Redesigning an antibody Fv against RSH1

The starting design is an antibody Fv that sits across a helix and neighbouring loops of the putative chloroplastic GTP diphosphokinase RSH1 from Pentapetalae. The target sequence may represent a single domain.

Target: MSSREFVDTITRDLLGSRVFVFTPGGEIKHLPKGATVIDYAYMIHTEIGNKMVAAKVNGNLVSPLHVLANAEVVEIITYNIVY

Starting design: VH: EVQLVESGGGLIQPGGSLRLSCAASGLNFEKNTYSWVRQAPGKGLEWVSVIFFLGNTGYADSVKGRFTISRDNSKNTLYLQMNSLRAEDTAVYYCARLNEYEQSWGQGTLVTVSS VL: DIQMTQSPSSLSASVGDRVTITCQASQDISKLLNWYQQKPGKAPKLLIYDASKLRTGVPSRFSGSGSGTDFTFTISSLQPEDIATYYCQQTIGLPGTFGQGTRLEIK

Here is the predicted structure of the unmutated complex.
């Protein structure tokens, strides 16, 4: 992906019907606007969604009902693994 | 203005089934997460079920296996199918959008489970 | 499930009084706690989220504090329209469990 394509994609997400978030490792993930941290966990994998015990957004614990906003850093915590 | 309106409550015998509906307006129905919350007469609030924006669901242990939350985005309507009803399911049932910052609640519909 | 215990179960106070209601969680819930007001025959109304954040349009006489397991809800100067039952709710878990409620009356 070119730098131009990357910038165009992020710009479209900021102006459109989607939201983008970061993994703790810096990977970018895209979701439809309105998605919660639970929706995000299940989008990663059904097993991650089923095993989720907590979520952190920008280092702070949040409700499972937390609606994601652009540029948030999202950690999904299962019993033995952080995603 | 967001409106949530419940219907389908009534008197039912133990072991019976009932489907509650919640008609929504004033919002983008399909891009929201919805819950059912109930309140037995003279008692406190009890969360019952949730359906998330992308379709996953959750249930309180007291109703798991007996109740099913669903929705029809084409009708802007949330449902709660209640099977194997028990006397302890008697309550006012509210549909709600339970955002951290902003919430919308219906007026409630009464379900009475009695012989 | 996380248990939420409110104190007191009921109280009477005079207009102008400072009213304090407490809520205790059975485990650490960070700041993930809501406070609701419910008037007879009406749906609950969210007043405070994340323990201390006042919802837009809620009068400033309402406040909340706390973190971890112990939380406090305060009305700085009680008004006649504040007659209601008040509930706390933890929001860290699914289900988000409620306290048993505190019924507030005017003397």
């Amino acid at each position: 992906m070119s730098s131009r394509e990357f910038v165009d994609t992020i710009t479209r997400d900021l102006l459109g019907s989607r939201v983008f978030v970061f993994t703790p490792g810096g990977e970018i993930k895209h979701l439809p606007k309105g998605a919660t941290v639970i929706d995000y966990a299940y989008m990663i994998h059904t097993e991650i969604g089923n095993k989720m015990v907590a979520a952190k957004v920008n280092g702070n614990l949040v409700s499972p009902l937390h609606v994601l906003a652009n540029a948030e850093v999202v950690e999904i915590i299962t019993y033995n693994i952080v995603y | 203005e967001v409106q949530l309106v419940e219907s389908g409550g009534g008197l039912i015998q133990p072991g019976g089934s009932l489907r509650l509906s919640c008609a929504a307006s004033g919002l983008n129905f399909e891009k929201n997460t919805y819950s059912w919350v109930r309140q037995a007469p003279g008692k406190g609030l009890e969360w019952v079920s949730v359906i998330f924006f992308l379709g996953n669901t959750g249930y309180a242990d007291s109703v798991k296996g007996r109740f099913t939350i669903s929705r029809d985005n084409s009708k802007n309507t949330l449902y709660l199918q209640m099977n194997s009803l028990r006397a302890e399911d008697t309550a006012v049932y509210y549909c709600a959008r339970l955002n951290e910052y902003e919430q919308s609640w219906g007026q409630g519909t009464l379900v009475t489970v009695s012989s | 499930d996380i248990q939420m215990t409110q104190s007191p179960s009921s109280l009477s106070a005079s207009v102008g009084d400072r009213v304090t209601i407490t809520c205790q969680a059975s485990q650490d819930i960070s700041k993930l706690l809501n406070w609701y007001q419910q008037k007879p025959g009406k749906a609950p109304k969210l007043l405070i989220y994340d323990a201390s954040k006042l919802r837009t349009g809620v009068p400033s006489r309402f406040s909340g504090s706390g973190s971890g397991t112990d939380f406090t809800f305060t009305i700085s100067s009680l008004q006649p329209e504040d007659i209601a039952t008040y509930y706390c709710q933890q929001t860290i878990g699914l289900p988000g469990t409620f306290g048993q409620g505190t019924r507030l009356e005017i003397k």

All structures and outcomes are computed rather than measured, with each change in binding reflecting how a structure prediction model rates that variant's interface. Numbering is sequential along each chain. Binder residues are labelled VH or VL, and unlabelled residues belong to the target.

In CDR-H2, VH Phe52 rests against Thr36, Ile38 and Leu65, while VH Phe53 covers Pro32, Gly34 and Ala35. VH Leu54 makes a backbone hydrogen bond to Asp39, and VH Asn56 leans on Tyr42. In CDR-H3, VH Glu100 hydrogen-bonds to His66. VL Leu32 meets Leu61 and Val62, VL Thr91 makes a backbone hydrogen bond to Ser63, and VL Leu94 touches Pro64. Each round is compared with the baseline, the best design so far.

Round 1, VH F53K/N56G/G58L/L98V, is predicted to improve binding and becomes the baseline. VH Lys53 exchanges the ring's packing for a hydrogen bond to the Gly34 backbone and contact with Thr36, which suits a slender chain ending in an amine. VH Gly56 largely releases Tyr42, VH Leu58 reaches Asn50, and VH Val98 settles against Leu65. The pose shifts, bringing VH Thr33 to Leu65, VH Leu54 to Pro32 and VH Phe52 from Thr36 to Tyr42, while the hydrogen bonds to His66 and Ser63 disappear. No single substitution can take the credit.

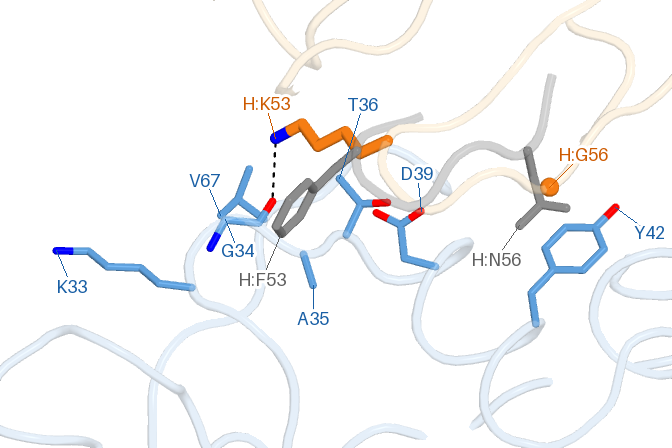
VH F53K/N56G near Gly34, Thr36 and Tyr42, with old side chains gray, new ones orange and target residues blue. Each close-up shows one of several predicted models, with close polar atoms joined by dashes; the description keeps to bonds found in a majority of the models.

Round 2, VH L54R/L58V, brings a large predicted loss. The leucines had touched Pro32, Asp39 and Asn50, but the variant cannot be placed reliably, so its contacts are unknown. Offering a positive charge near Asp39 is evidently not sufficient here.

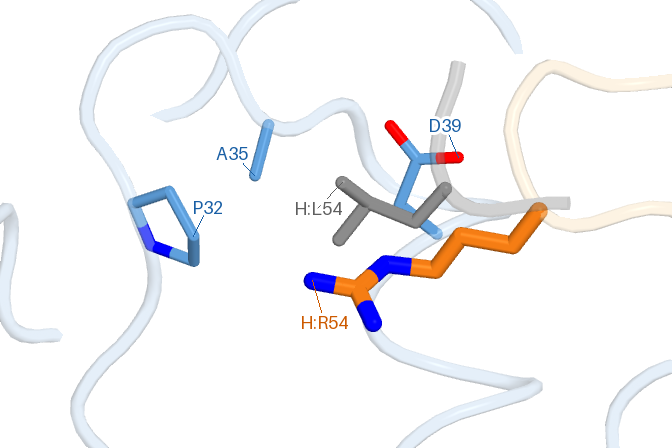
VH L54R beside Pro32, Ala35 and Asp39.

Round 3, VH K53R/G56N/V98I/N99G, is expected to reduce affinity sharply. VH Arg53 keeps the hydrogen bond to Gly34 but lies against that residue instead of Thr36. VH Asn56 regains Tyr42, yet the backbone hydrogen bond from VH Thr57 to Tyr42 is lost. Contacts at VH positions 98 and 99 are unchanged, which points tentatively to CDR-H2.

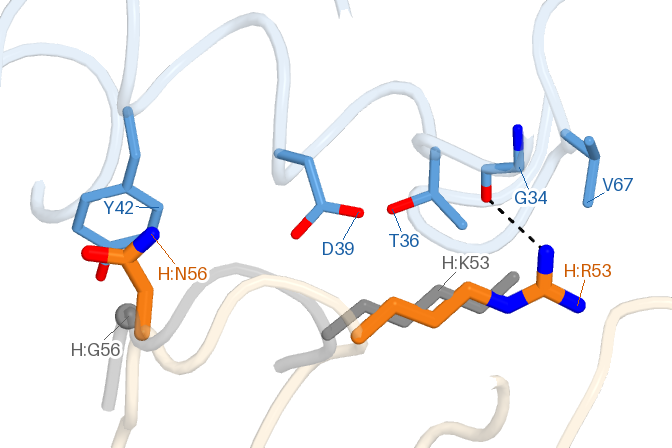
VH K53R/G56N with Gly34, Thr36 and Tyr42.

In round 4, VH L58P with VL L32I is predicted to impair binding. The proline only grazes Asn50, and the isoleucine trades Leu61 for Ser63. VH Thr57 loses its bond to Tyr42, perhaps because proline constrains the adjacent backbone. VL Ile92 also leaves Ala54, and VL Leu94 leaves Ile38.

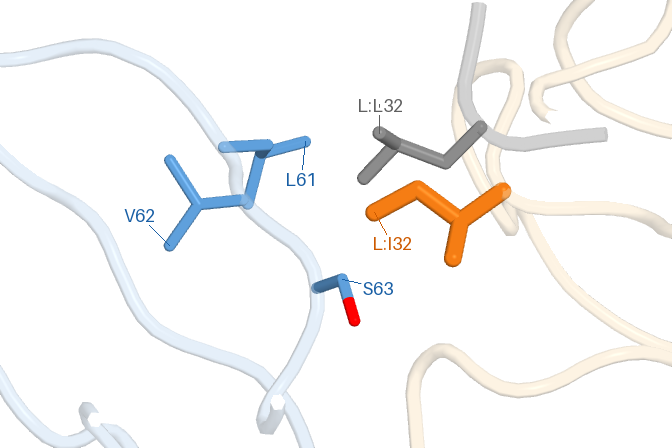
VL L32I beside Leu61, Val62 and Ser63.

Round 5 pairs VH L54V with VL G93F, for a large predicted loss. The shorter valine touches Asp39 and Tyr42 but gives up Pro32 and the backbone bond to Asp39. VH Lys53 slips from Thr36 to Asp39, and the VH Thr57 bond breaks. VL Phe93 gains Val53 and Ala54, although VL Ile92 loses Ala54, so the ring may partly displace existing packing.

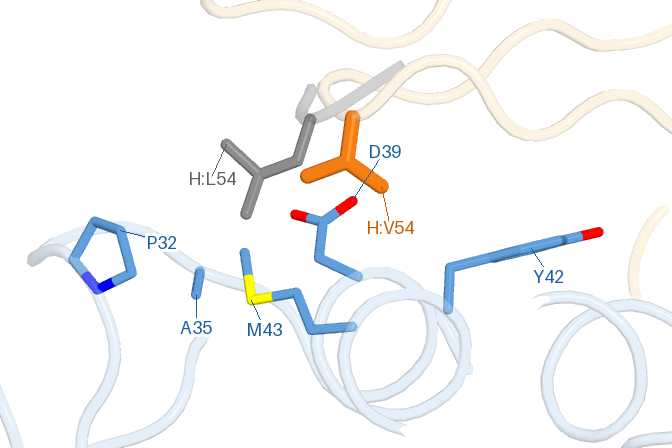
VH L54V among Pro32, Asp39 and Tyr42.

Round 6, VH K53H with VL L32I, is expected to reduce affinity greatly. Like arginine, histidine bonds to Gly34 but misses Thr36, suggesting that the hydrogen bond alone is not enough. VL Ile32 exchanges the hydrophobic Leu61 and Val62 for polar Ser63, and VL Ile92 again leaves Ala54.

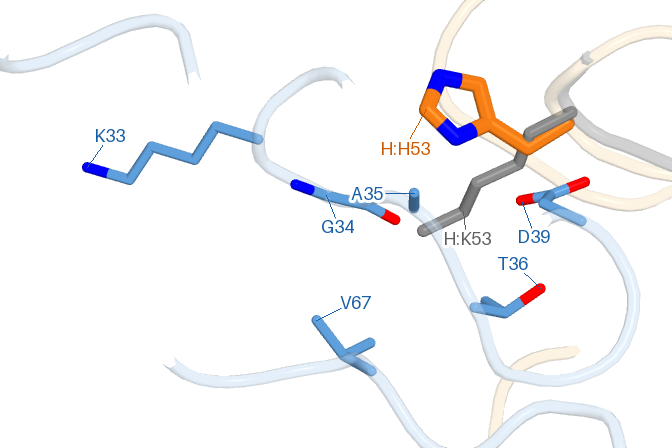
VH K53H near Gly34, Ala35 and Thr36.

Round 7 combines VH L54K/N99Y/E100T with VL L94P and is predicted to impair binding severely. The replaced residues had reached from Pro32 and Asp39 across to Pro64 and His66. No trustworthy pose emerges, so the cause cannot be traced.

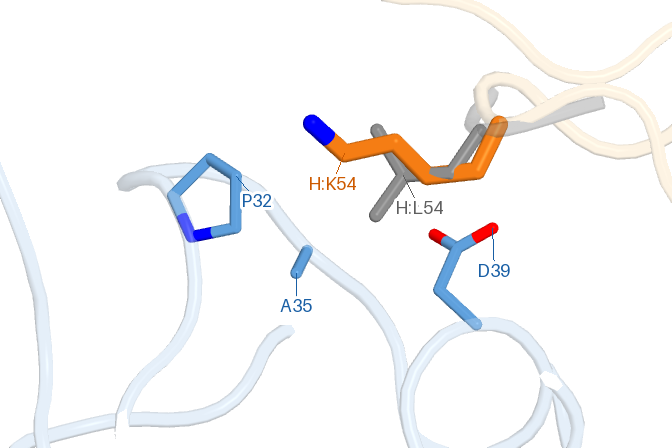
VH L54K laid onto the earlier design's pose, near Pro32, Ala35 and Asp39.

For round 8, VH K53R/E100L, the predicted loss is large. Arginine once more lies on Gly34 instead of Thr36. VH Leu100 keeps Leu65 and His66 but drops Ser63, and VL Ile92 loses Ala54. Recovering the VL Thr91 backbone bond to Ser63 does not compensate.

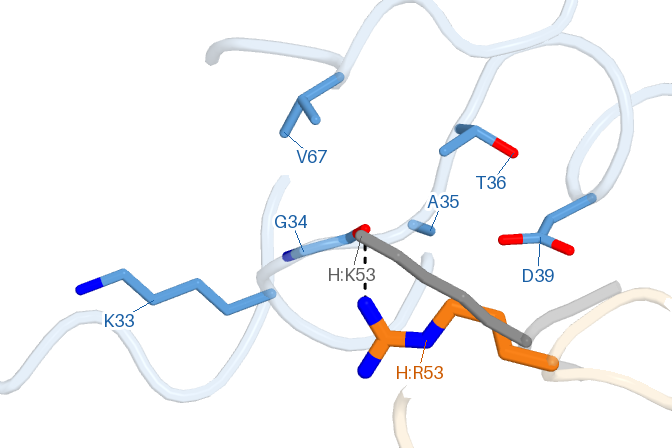
VH K53R near Gly34, Thr36 and Asp39.

Round 9, VH V98K with VL I92L, is expected to reduce affinity. VH Lys98 still meets Leu65, and VL Leu92 still meets Ala54 and Leu61, so the contacts do not explain the result. Placing a charge against hydrophobic Leu65 is one possible cost.

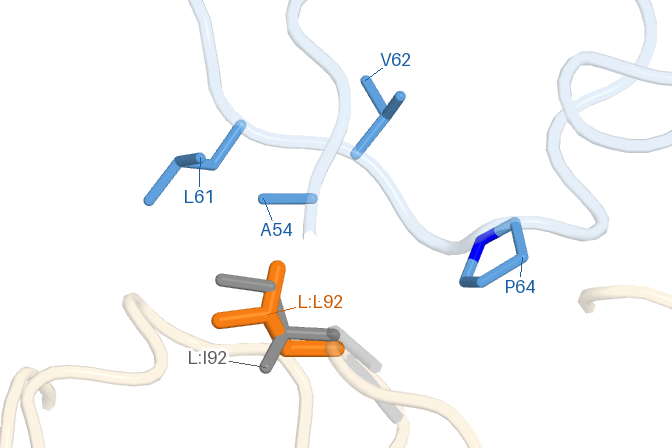
VL I92L with Ala54, Leu61 and Pro64.

Round 10, VH F52Y with VL I92L, gives a predicted loss. Tyrosine keeps the phenylalanine's contacts with Ile38, Tyr42 and Leu65, while VL Leu92 holds Leu61 but loses Ala54. Isoleucine's branching may fit this spot better, though neither this round nor the previous one isolates it.

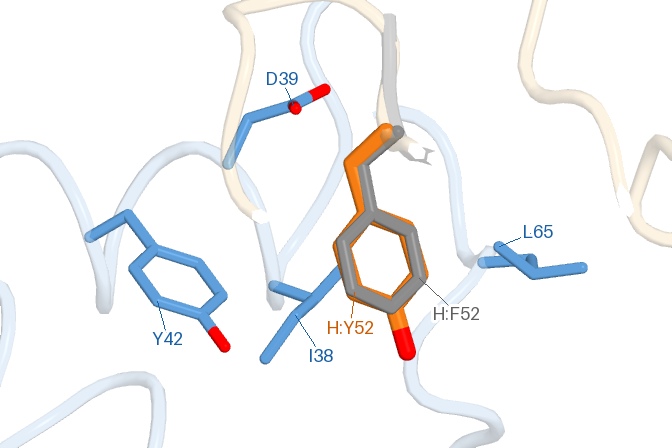
VH F52Y among Ile38, Tyr42 and Leu65.

Round 11 joins VH G56D/V98T to VL I92V/L94M, and affinity is expected to fall steeply. The old side chains had supplied nonpolar contact with Ile38, Ala54, Leu61, Pro64 and Leu65. The variant's position is too uncertain to say which contacts survive.

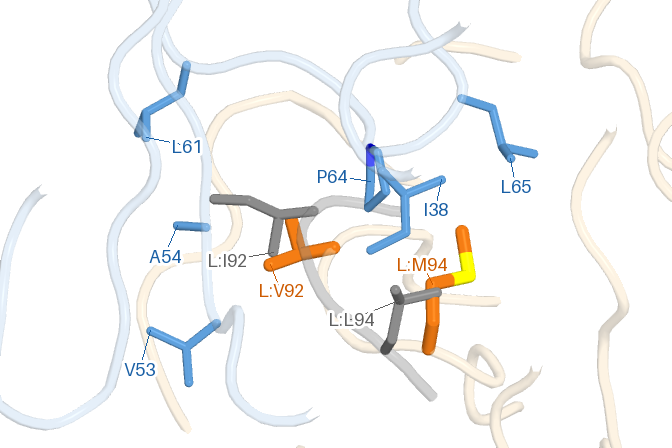
VL I92V/L94M laid onto the earlier design's pose, with Ile38, Ala54, Leu61 and Pro64.

Round 12, VH T57N/L58R/E100Y with VL L32Y, is predicted to impair binding. VH Arg58 hydrogen-bonds to the backbones of Gly49, Asn50 and Met52, VL Tyr32 bonds to that of Leu61, and VH Asn57 keeps the bond to Tyr42. However, VH Tyr100 leaves Leu65 and His66, VH Val98 leaves Leu65, VL Ser30 leaves Leu61, and VL Ile92 moves from Ala54 to Val62. New hydrogen bonds must displace water, and here they may not repay the lost packing.

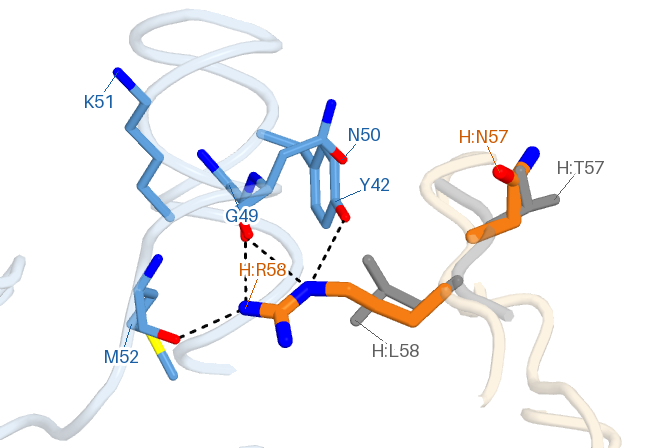
VH T57N/L58R with Tyr42, Gly49, Asn50 and Met52.

In round 13, VH F52Y/L58P/Y101H with VL S30D yields a predicted loss. VH Tyr52 and VL Asp30 retain their predecessors' contacts, and VH His101 has no steady partner. As in round 4, VH Pro58 comes with a looser hold on Asn50 and loss of the VH Thr57 bond, making it the likeliest cause.

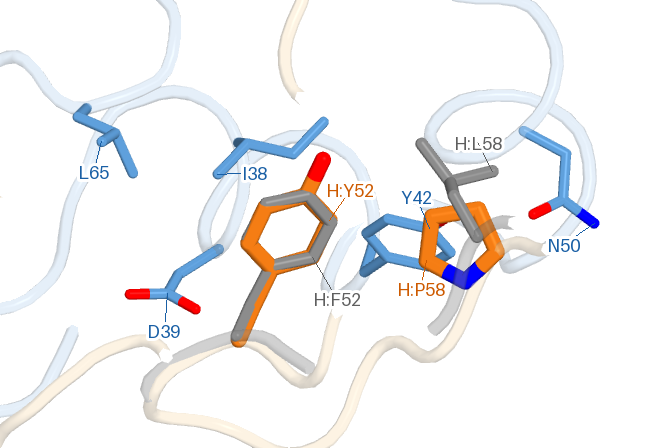
VH F52Y/L58P with Ile38, Tyr42, Asn50 and Leu65.

Round 14, VH T57I/N99E, is expected to enhance affinity, and both substitutions join the baseline. VH Ile57 preserves the bond to Tyr42, which uses the binder's backbone and so does not require threonine. VH Glu99, like the asparagine before it, only brushes Leu65. These unchanged contacts leave the gain unexplained.

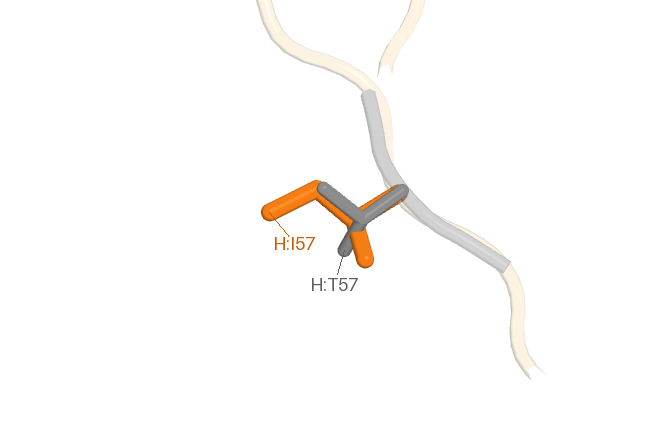
VH T57I, with no target residue close enough to be drawn.

Round 15, VH F52Y with VL L94P, produces a predicted gain and becomes the baseline. The tyrosine again meets Ile38, Tyr42 and Leu65. VL Pro94 keeps Pro64 and trades Ile38 for Met52, and its rigid ring may steady CDR-L3. Both substitutions appeared earlier in losing combinations, so either their partners masked a benefit or their value depends on context.

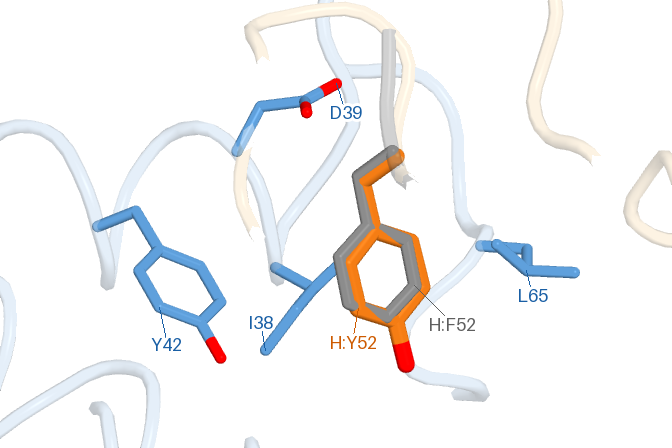
VH F52Y beside Ile38, Asp39, Tyr42 and Leu65.

Round 16, VH L54W/G56Y/V98K/E99W, is predicted to impair binding greatly. No dependable pose is found. Bulky rings may crowd the surface around Asp39 and Tyr42 where leucine and glycine sat, and the nonpolar partner of Leu65 is again replaced by a charged one.

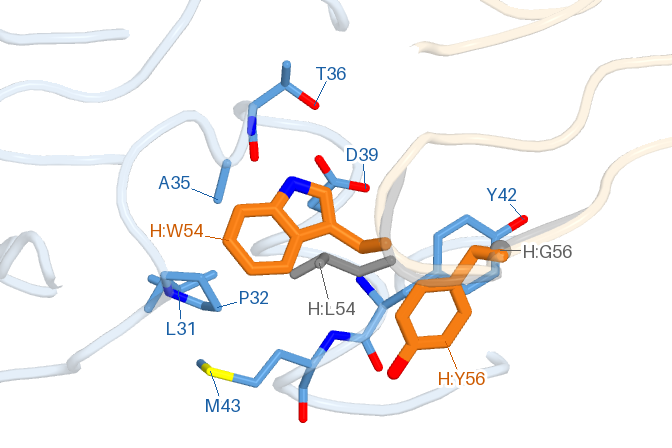
VH L54W/G56Y laid onto the earlier design's pose, near Pro32, Asp39 and Tyr42.

The best design is that of round 15, carrying VH F52Y/F53K/N56G/T57I/G58L/L98V/N99E and VL L94P. It shows a large predicted gain over the start, and its interface is modelled with confidence.

Final design: VH: EVQLVESGGGLIQPGGSLRLSCAASGLNFEKNTYSWVRQAPGKGLEWVSVIYKLGGILYADSVKGRFTISRDNSKNTLYLQMNSLRAEDTAVYYCARVEEYEQSWGQGTLVTVSS VL: DIQMTQSPSSLSASVGDRVTITCQASQDISKLLNWYQQKPGKAPKLLIYDASKLRTGVPSRFSGSGSGTDFTFTISSLQPEDIATYYCQQTIGPPGTFGQGTRLEIK

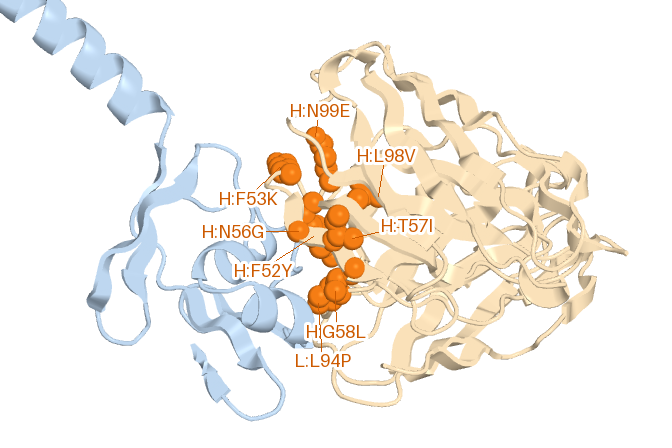
The whole final complex, with the target pale blue, the binder pale orange and side chains that differ from the start as orange spheres.

The predictions favor a binder whose CDR-H2 fits closely from Pro32 to Tyr42. That means an aromatic ring at VH 52 against Ile38, Tyr42 and Leu65, lysine at VH 53 reaching both Gly34 and Thr36, and leucine at VH 54 against Pro32 and Asp39. Glycine at VH 56, isoleucine at VH 57 and leucine at VH 58 complete the favored loop, with backbone hydrogen bonds to Asp39 and Tyr42 intact.

Along the target loop from Leu61 to His66, they favor modest nonpolar side chains: VH Val98 on Leu65, VL Leu32 and VL Ile92 around Leu61, and VL Pro94 on Pro64, with the polar VH Glu100 spanning Ser63, Leu65 and His66. They disfavor replacing VH Lys53 or VH Leu54, putting proline at VH 58 or a polar residue at VH 98, and trading packing for extra hydrogen bonds. Because every round changes several residues, each of these preferences remains an inference.